Target, a YbaK/aminoacyl-tRNA synthetase-associated domain-containing protein: MNTQDLYENNIKLLKSLNVQFKECTSEPVLSYETAEKVRKEFGLTGTESKSLFLKAKDGKYYMFVSVEGKRADFEKIKDKLGVKISVASQEELKSQTGCEPYCAIPFGYPKEITILIDPEIYNQQKFIFSPGPTEKTIEIAGKDVEIIFSALPNNKIRL

Starting binder, a nanobody: QVQLVESGGGLVQAGGSLRLSCAASGFTLSNSAAWWYRQAPGKEREWVAAILTSIDKTWYADSVKGRFTISRDNAKNTVYLQMNSLKPEDTAVYYCNVAELDGDLNSPAYWGQGTQVTVSA

A model of the two together, with the target as the first chain:
């Protein structure tokens, strides 16, 4: 799986669920400062997503999905999962999901990746995320976030 | 103290070349994203090129593809912009922007002060 496959999975899913979305092309968004500049340029008013790729001591992989400004609480996640976790390497991110380095995405990767959901993602008026390529940004209505995540084949754990 | 210092700007005739440097101090550039932006008088700042320094992956704005090359030398803690086949519309102040990448994406981004590039007809 590569970045183009992730993009196609994202677009196919959004269309199949009849989710309306804005799609923008820009410089690669690899920092929150750059994300803010792109939001201003394209008139996006939604909340930026945050994703962090984790590995467990037992070899399983997890994608933590939340919103910009929130930190992953590793002790809370460890307590919830019953296993020690750490940030996966950028090589593991690429090989396991197809994401570009430092650009984990909220969905579109293989079903073997379990998603750790910060329920804050369901409390947004609009939600902004990358569909894989760092130069692409998507904004959707907040009401559609739960529709998307409910339709994913991935196992999901609500934090 | 983190600092980014751009250099290598100047006056050049159309068709000429310049190499810009962005030297970083106060942090290690090897796990960073770096961008070059430019701003012509009376215009909005626009993106030119970007690089992920750890794996040498690069991106370019359409207006500069094939003419400009972004690169890095992690040992010298420096990002470069090689500008070939320069045109008068490339006249601008060029700015370096760098963000350290730490996997949680909470690290700040830094800007240099800029270096002037002037391309005469």
């Amino acid at each position: 799986m590569n970045t183009q496959d992730l993009y196609e999975n994202n677009i196919k899913l959004l269309k199949s669920l009849n989710v309306q979305f804005k799609e923008c092309t820009s410089e690669p968004v690899l920092s929150y400062e750059t994300a803010e500049k792109v939001r201003k340029e394209f008139g996006l008013t939604g909340t930026e997503s945050k994703s962090l790729f984790l590995k467990a001591k037992d070899g399983k992989y997890y994608m933590f999905v939340s919103v910009e400004g929130k930190r992953a609480d590793f002790e809370k996640i460890k307590d919830k999962l019953g296993v020690k976790i750490s940030v996966a390497s950028q090589e593991e991110l690429k090989s396991q999901t197809g994401c570009e380095p430092y650009c984990a995405i909220p969905f579109g990767y293989p079903k073997e990746i379990t998603i750790l959901i910060d329920p804050e993602i369901y409390n947004q008026q609009k939600f902004i995320f990358s569909p894989g390529p760092t130069e692409k940004t998507i904004e959707i209505a907040g009401k559609d976030v739960e529709i998307i995540f409910s339709a994913l084949p991935n196992n999901k754990i609500r934090l | 103290q983190v600092q980014l210092v751009e250099s290598g700007g100047g006056l050049v005739q159309a068709g000429g070349s310049l190499r810009l440097s962005c030297a970083a101090s106060g942090f290690t550039l090897s796990n960073s994203a770096a961008w070059w932006y430019r701003q012509a008088p009376g215009k909005e700042r626009e993106w030119v090129a970007a690089i992920l320094t750890s794996i040498d992956k690069t991106w370019y704005a359409d207006s500069v593809k094939g003419r400009f090359t972004i690169s890095r030398d992690n040992a010298k803690n420096t990002v470069y912009l090689q500008m070939n086949s320069l045109k008068p519309e490339d006249t601008a102040v060029y700015y370096c922007n760098v963000a350290e990448l730490d996997g949680d994406l909470n690290s700040p981004a830094y800007w240099g002060q800029g270096t002037q590039v002037t391309v005469s007809a």

The target site spans a loop carrying Glu27, Pro28 and Leu30, a helix carrying Tyr32 and Glu33, and another loop carrying Pro101 and Tyr102. The nanobody meets it with all three CDR loops and several aromatic framework residues. All structures and binding outcomes here come from computation, not measurement.

Numbering is sequential along each chain. Mutated residues belong to the binder, and their contact partners to the target. Each variant is compared with the parent sequence, the best design so far.

In CDR2, Ser54 only grazes Tyr102. What does Ser54Leu do?

Result: Predicted affinity rises, and Leu54 joins the parent sequence. It packs against Gln90 and Tyr102, probably covering surface that serine is too short to reach.

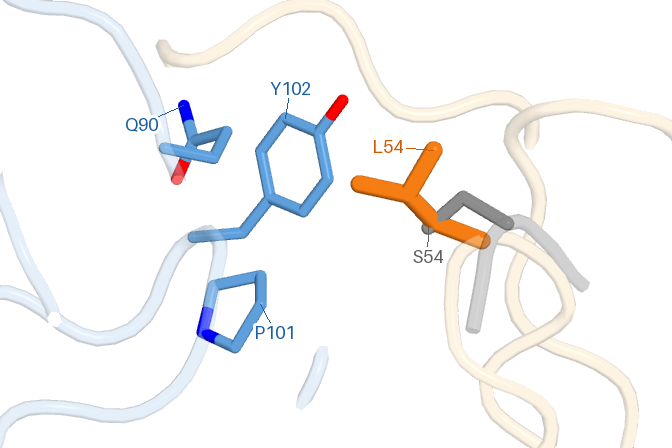
Ser54Leu beside target Gln90, Pro101 and Tyr102, with the old side chain gray, the new one orange and target residues blue. These views use one predicted model apiece and draw its polar contacts as dashes; the text goes by what most predictions agree on, which may be fewer bonds.

Asp104 in CDR3 forms salt bridges with Lys50 and Arg71. How does the longer acid of Asp104Glu compare?

Result: Predicted affinity holds steady, so the parent sequence stays. Glutamate pairs with and packs against Lys50 but loses Arg71, apparently an even trade.

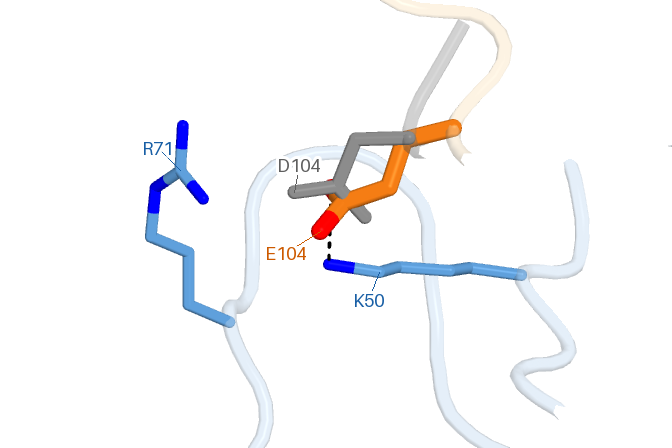
Asp104Glu with target Lys50 and Arg71.

Neighboring Leu105 lightly brushes Tyr32 and Tyr102. What about Asp104Glu/Leu105Val?

Result: Predicted binding is again about level, and neither mutation is kept. Glu104 contacts Lys50, target Leu52 and the Ala72 backbone. Val105 has no stable partner, suggesting that Leu105 adds little.

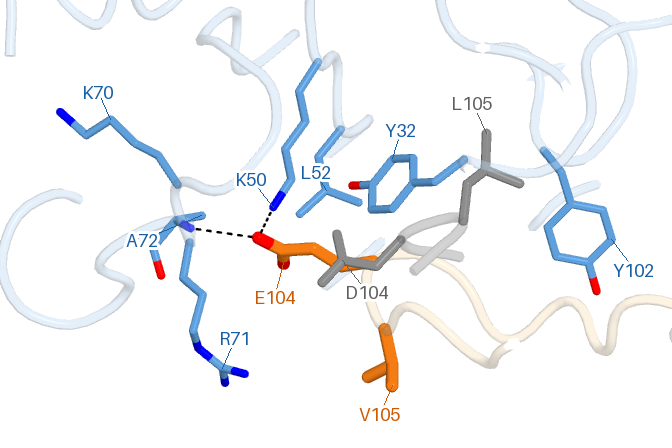
Asp104Glu/Leu105Val near target Tyr32, Lys50, Leu52, Ala72 and Tyr102.

The binder's Leu52, in CDR2, rests on Leu30 and Pro101. What happens with Leu52Val?

Result: Predicted affinity falls, and leucine stays. Valine hardly reaches Leu30, and binder Trp59 also loses that contact. This nonpolar patch seems to need a longer side chain.

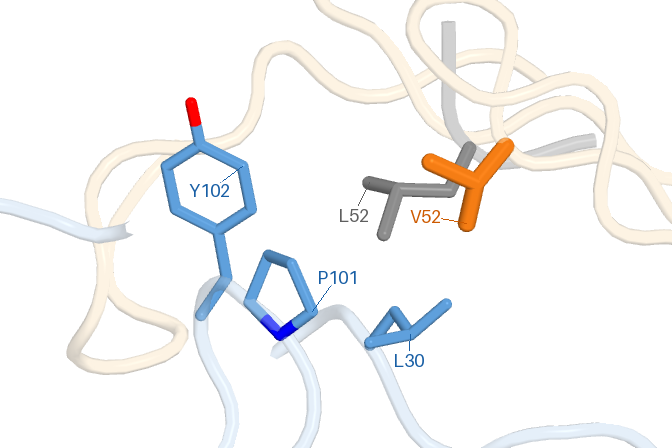
Binder Leu52Val with target Leu30, Pro101 and Tyr102.

Gly103 in CDR3 makes only glancing contact with target Leu52 and Tyr102. How does Gly103Pro fare?

Result: It is predicted to strengthen binding and is carried forward. Proline packs on Val87 and Tyr102, while binder Asp104 gains a backbone hydrogen bond to Lys50. The ring may both fill space and stiffen the loop.

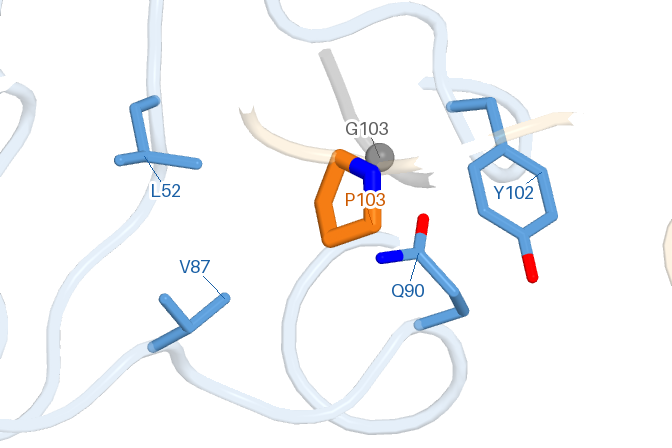
Gly103Pro with target Leu52, Val87 and Tyr102.

Ala99 in CDR3 skims Ser31, while Asp104 engages Lys50, Arg71 and target Leu52. What follows from Ala99Leu/Asp104Ser?

Result: Predicted affinity falls sharply, and the pair is dropped. Leu99 packs on Ser31, but Ser104 loses the salt bridges with almost no packing in return, and binder Tyr37, Leu105 and Ala109 lose contacts. Either crowding at 99 or a gap at 104 could be responsible.

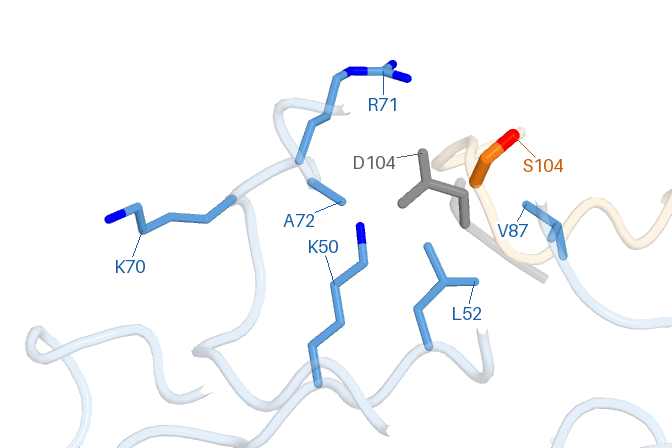
Asp104Ser with target Lys50, Leu52, Arg71 and Val87.

Leu105 now lies against Arg71. What is the effect of Leu105Ser?

Result: Predicted affinity barely moves, and the parent sequence stands. Serine only grazes Arg71, so that packing appears dispensable.

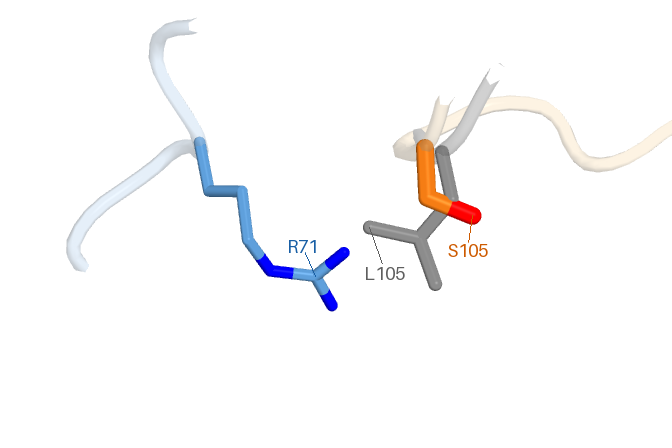
Leu105Ser beside target Arg71.

Ile55 in CDR2 packs on Pro101, and Asn106 in CDR3 on Tyr32. What does Ile55Val/Asn106Arg bring?

Result: There is no clear change in predicted binding, and neither is adopted. Val55 retains Pro101. Arg106 keeps Tyr32 and adds contacts including a salt bridge to Glu48, but approaches the like-charged Arg39. Binder Lys57 loses its salt bridge to Glu100, so gains and losses may cancel.

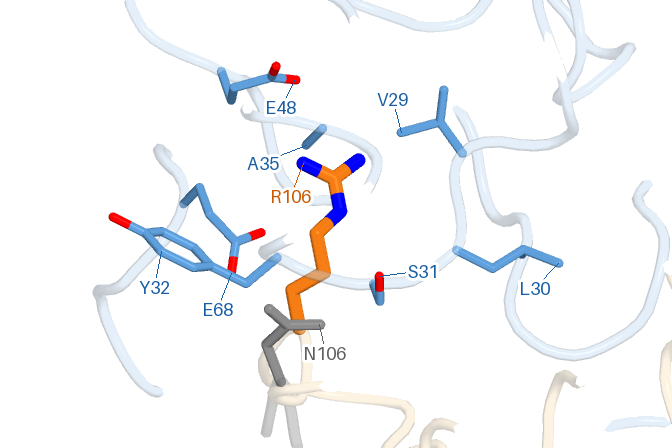
Asn106Arg with target Ser31, Tyr32, Ala35, Glu48 and Glu68.

With Asp104 bridging to Lys50 and Arg71, and Asn106 resting on Tyr32, how does Asp104Leu/Asn106Arg perform?

Result: Predicted affinity rises, and both mutations enter the parent sequence. Leu104 gives up the salt bridges to pack on target Leu52, Phe74 and Val87, while Arg106 keeps Tyr32 and pairs with Glu68. Burying that hydrophobic patch plausibly helps, although neither mutation is tested alone.

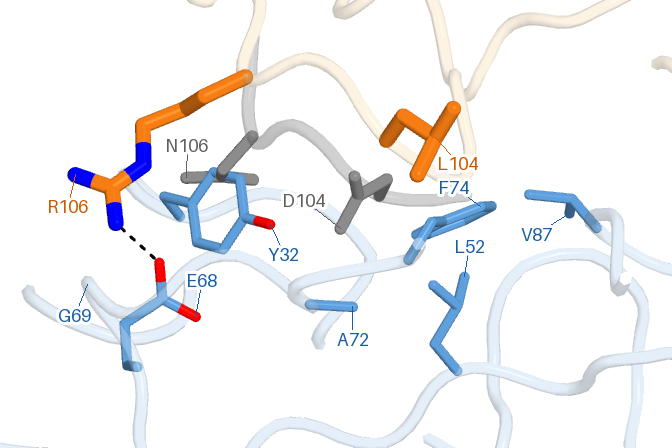
Asp104Leu/Asn106Arg with target Tyr32, Leu52, Glu68, Phe74 and Val87.

Leu54 now contacts Gln90 and Pro101, and Ile55 also touches Pro101. What comes of Leu54Ile/Ile55Val?

Result: Predicted affinity is much the same, leaving the parent sequence in place. Both residues pack on Pro101, and Ile54 exchanges Gln90 for Tyr102. This surface seems to accept several aliphatic shapes.

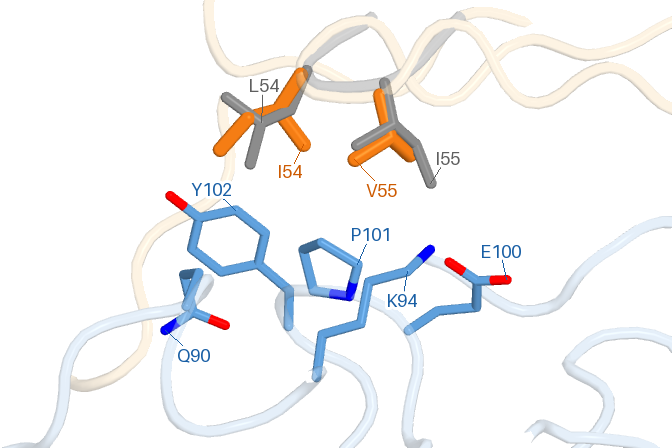
Leu54Ile/Ile55Val with target Gln90, Pro101 and Tyr102.

Leu101 in CDR3 leans on Tyr102. How does the aromatic ring of Leu101Phe do there?

Result: It is predicted to weaken binding greatly and is discarded. Phenylalanine touches both Leu30 and Tyr102, but binder Leu104 loses target Leu52. The bulky ring may displace CDR3, though the contacts alone do not explain so large a drop.

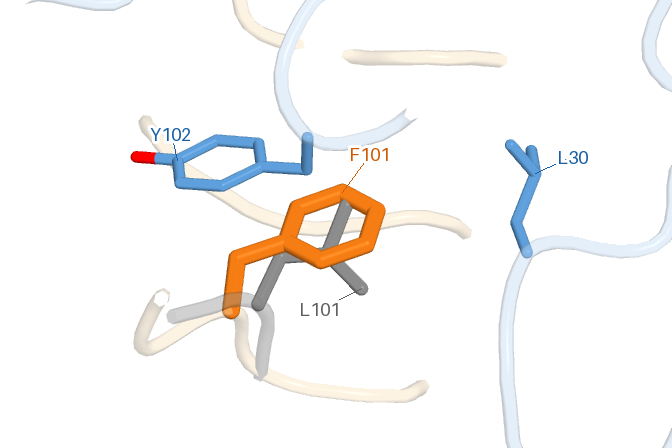
Leu101Phe with target Leu30 and Tyr102.

Ile55 sits on Pro101, and Leu104 on target Leu52, Phe74 and Val87. What happens with Ile55Ser/Leu104Ile?

Result: Predicted affinity falls, so both are set aside. Ser55 still touches Pro101, Ile104 loses Phe74, and binder Lys57 loses its salt bridge. Reduced nonpolar burial is a possible cause, but the two effects cannot be separated.

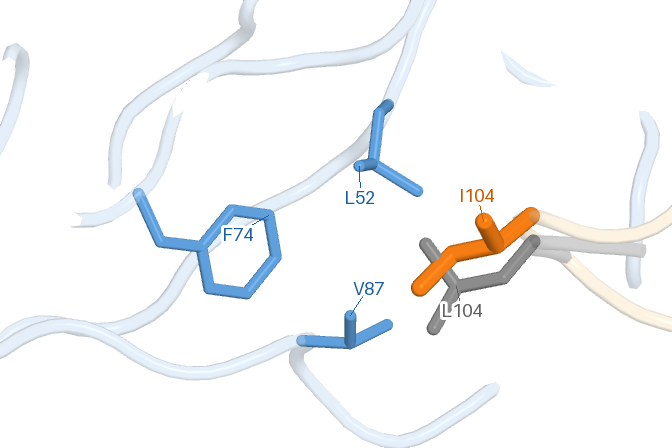
Leu104Ile with target Leu52, Phe74 and Val87.

Arg106 packs on Tyr32 and pairs with Glu68. How does Arg106Lys compare?

Result: Predicted binding is essentially unchanged, and arginine stays. Lysine keeps Tyr32 without the salt bridge, implying that the Glu68 pairing is not essential.

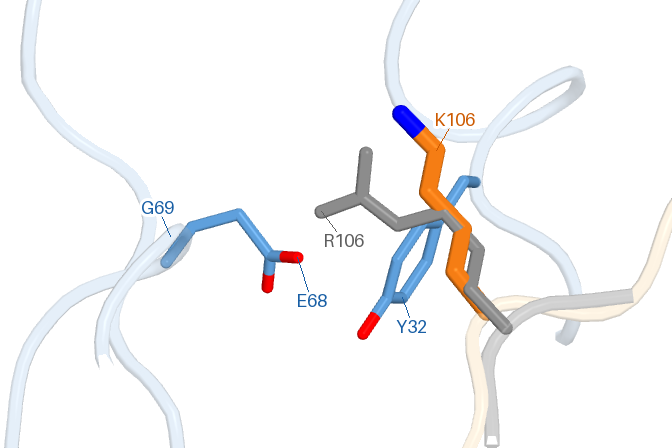
Arg106Lys with target Tyr32 and Glu68.

Leu54 covers Gln90 and Pro101, while Leu101 meets Tyr102. What does the polar pair Leu54Glu/Leu101Gln do?

Result: The pair is predicted to weaken binding and is not retained. Glu54 trades its packing for a hydrogen bond to Tyr102. Gln101 still packs on Tyr102 and bonds to the Leu30 backbone. These bonds probably fail to repay the cost of shedding water from polar groups.

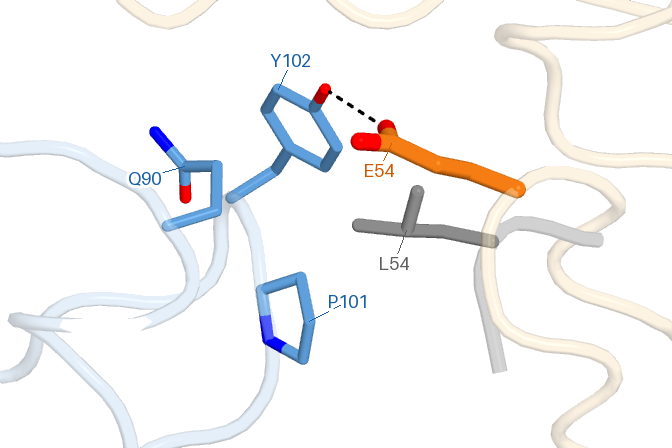
Leu54Glu with target Gln90, Pro101 and Tyr102.

Asn31 in CDR1 hydrogen-bonds to Tyr102. What is the effect of Asn31Asp?

Result: Predicted affinity stays level, and asparagine remains. Aspartate keeps the bond and packs on the tyrosine, likely because either side chain can accept a hydrogen bond from its hydroxyl.

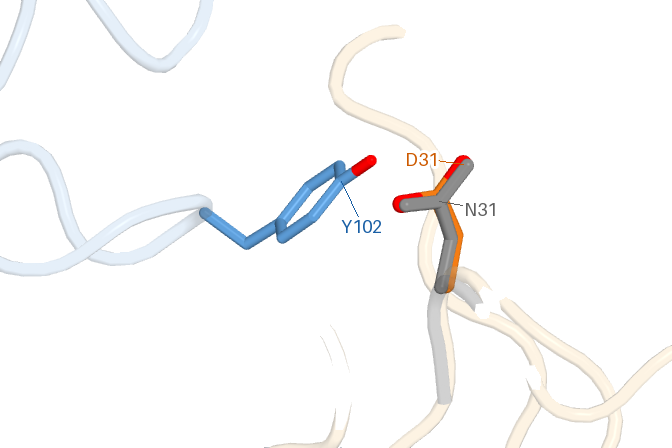
Asn31Asp beside target Tyr102.

In the current parent sequence, binder Leu52 packs on Pro101. How does Leu52Met fare?

Result: Predicted binding is comparable, and the mutation is not kept. Methionine shifts to Leu30, while binder Leu54 loses Pro101. Unlike valine, it seems long enough to stand in for leucine.

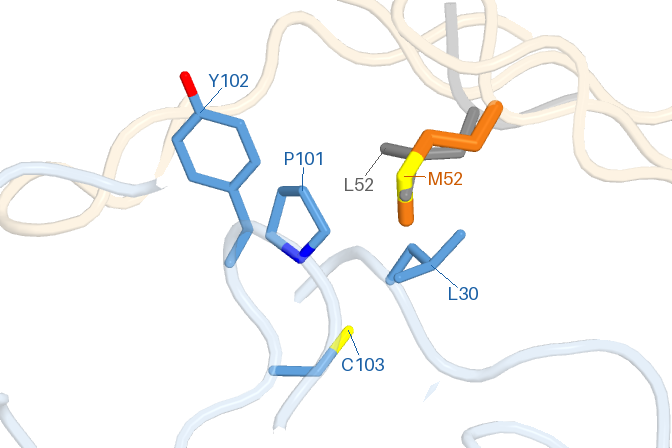
Binder Leu52Met with target Leu30 and Pro101.

Leu104 spans target Leu52, Phe74 and Val87. What does Leu104Val change?

Result: Predicted affinity hardly changes, and the parent sequence is retained, although valine packs only on target Leu52. Reaching Phe74 thus appears optional, which casts suspicion on Ile55Ser in the earlier pair without proving it responsible.

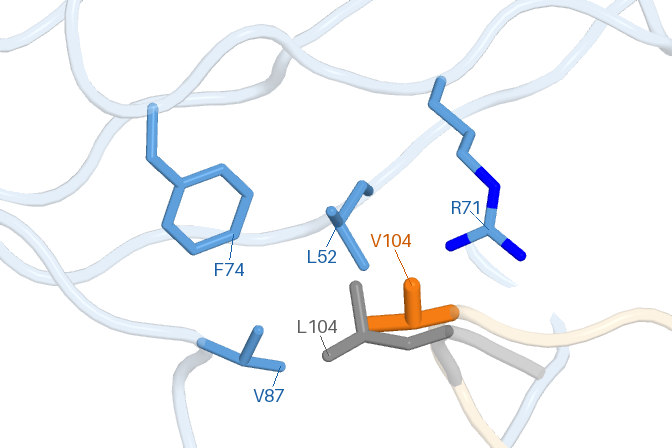
Leu104Val with target Leu52, Phe74 and Val87.

Pro103 packs on Val87 and Tyr102, and Arg106 engages Tyr32 and Glu68. What follows from Pro103Gly/Arg106Phe?

Result: Predicted affinity falls steeply, and the variant is rejected. Neither new residue holds a stable contact, and binder Leu104 loses target Leu52. A looser CDR3 would fit the earlier gain from proline, but phenylalanine may share the blame.

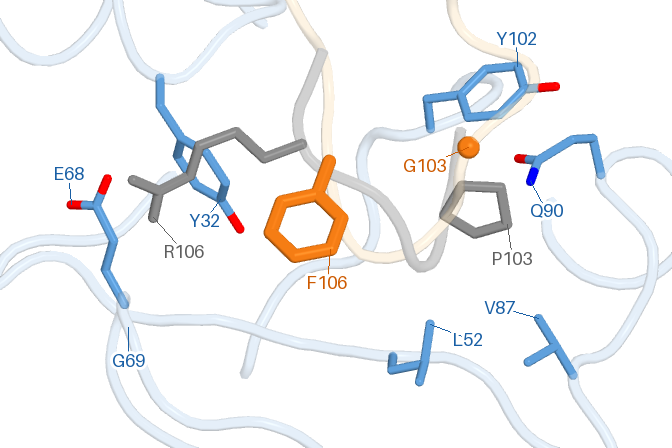
Pro103Gly/Arg106Phe with target Tyr32, Glu68, Val87 and Tyr102.

The best design overall is Ser54Leu/Gly103Pro/Asp104Leu/Asn106Arg. Its modelled interface is confident, and its predicted affinity is far above the starting binder's.

Final sequence: QVQLVESGGGLVQAGGSLRLSCAASGFTLSNSAAWWYRQAPGKEREWVAAILTLIDKTWYADSVKGRFTISRDNAKNTVYLQMNSLKPEDTAVYYCNVAELDPLLRSPAYWGQGTQVTVSA

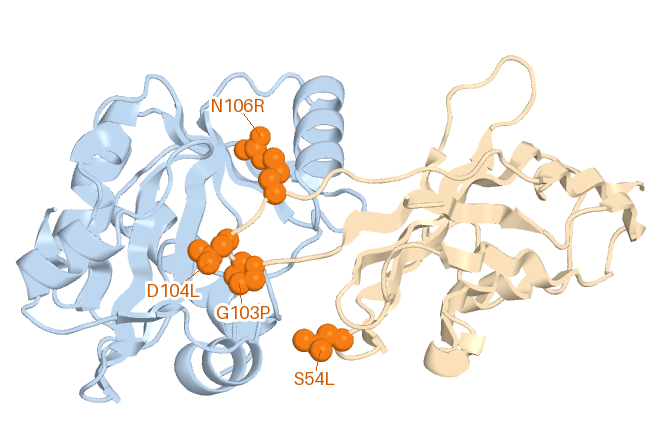
The final complex, with the target pale blue, the binder pale orange and side chains that differ from the start as orange spheres.

For this target, the predictions favor well-fitted nonpolar packing beside an aromatic framework. Binder Trp35, Tyr37, Trp47 and Trp59 cover the target's Glu27 to Leu30 loop, and binder Trp111 hydrogen-bonds to Glu33, though none of these is varied here. Around target Pro101 and Tyr102, the favored binder residues are leucine or methionine at 52, leucine or isoleucine at 54, isoleucine or valine at 55, leucine at 101 and a hydrogen-bonding side chain at 31.

Further along CDR3, the predictions favor proline at 103 against target Val87, leucine or valine at 104 against target Leu52, and arginine or lysine at 106 against target Tyr32. Position 105 is tolerant. They disfavor valine at 52 and phenylalanine at 101. Polar replacements at 54, 55 and 101, leucine at 99, serine or isoleucine at 104 and phenylalanine at 106 also merit caution, although their predicted losses come only from paired mutations.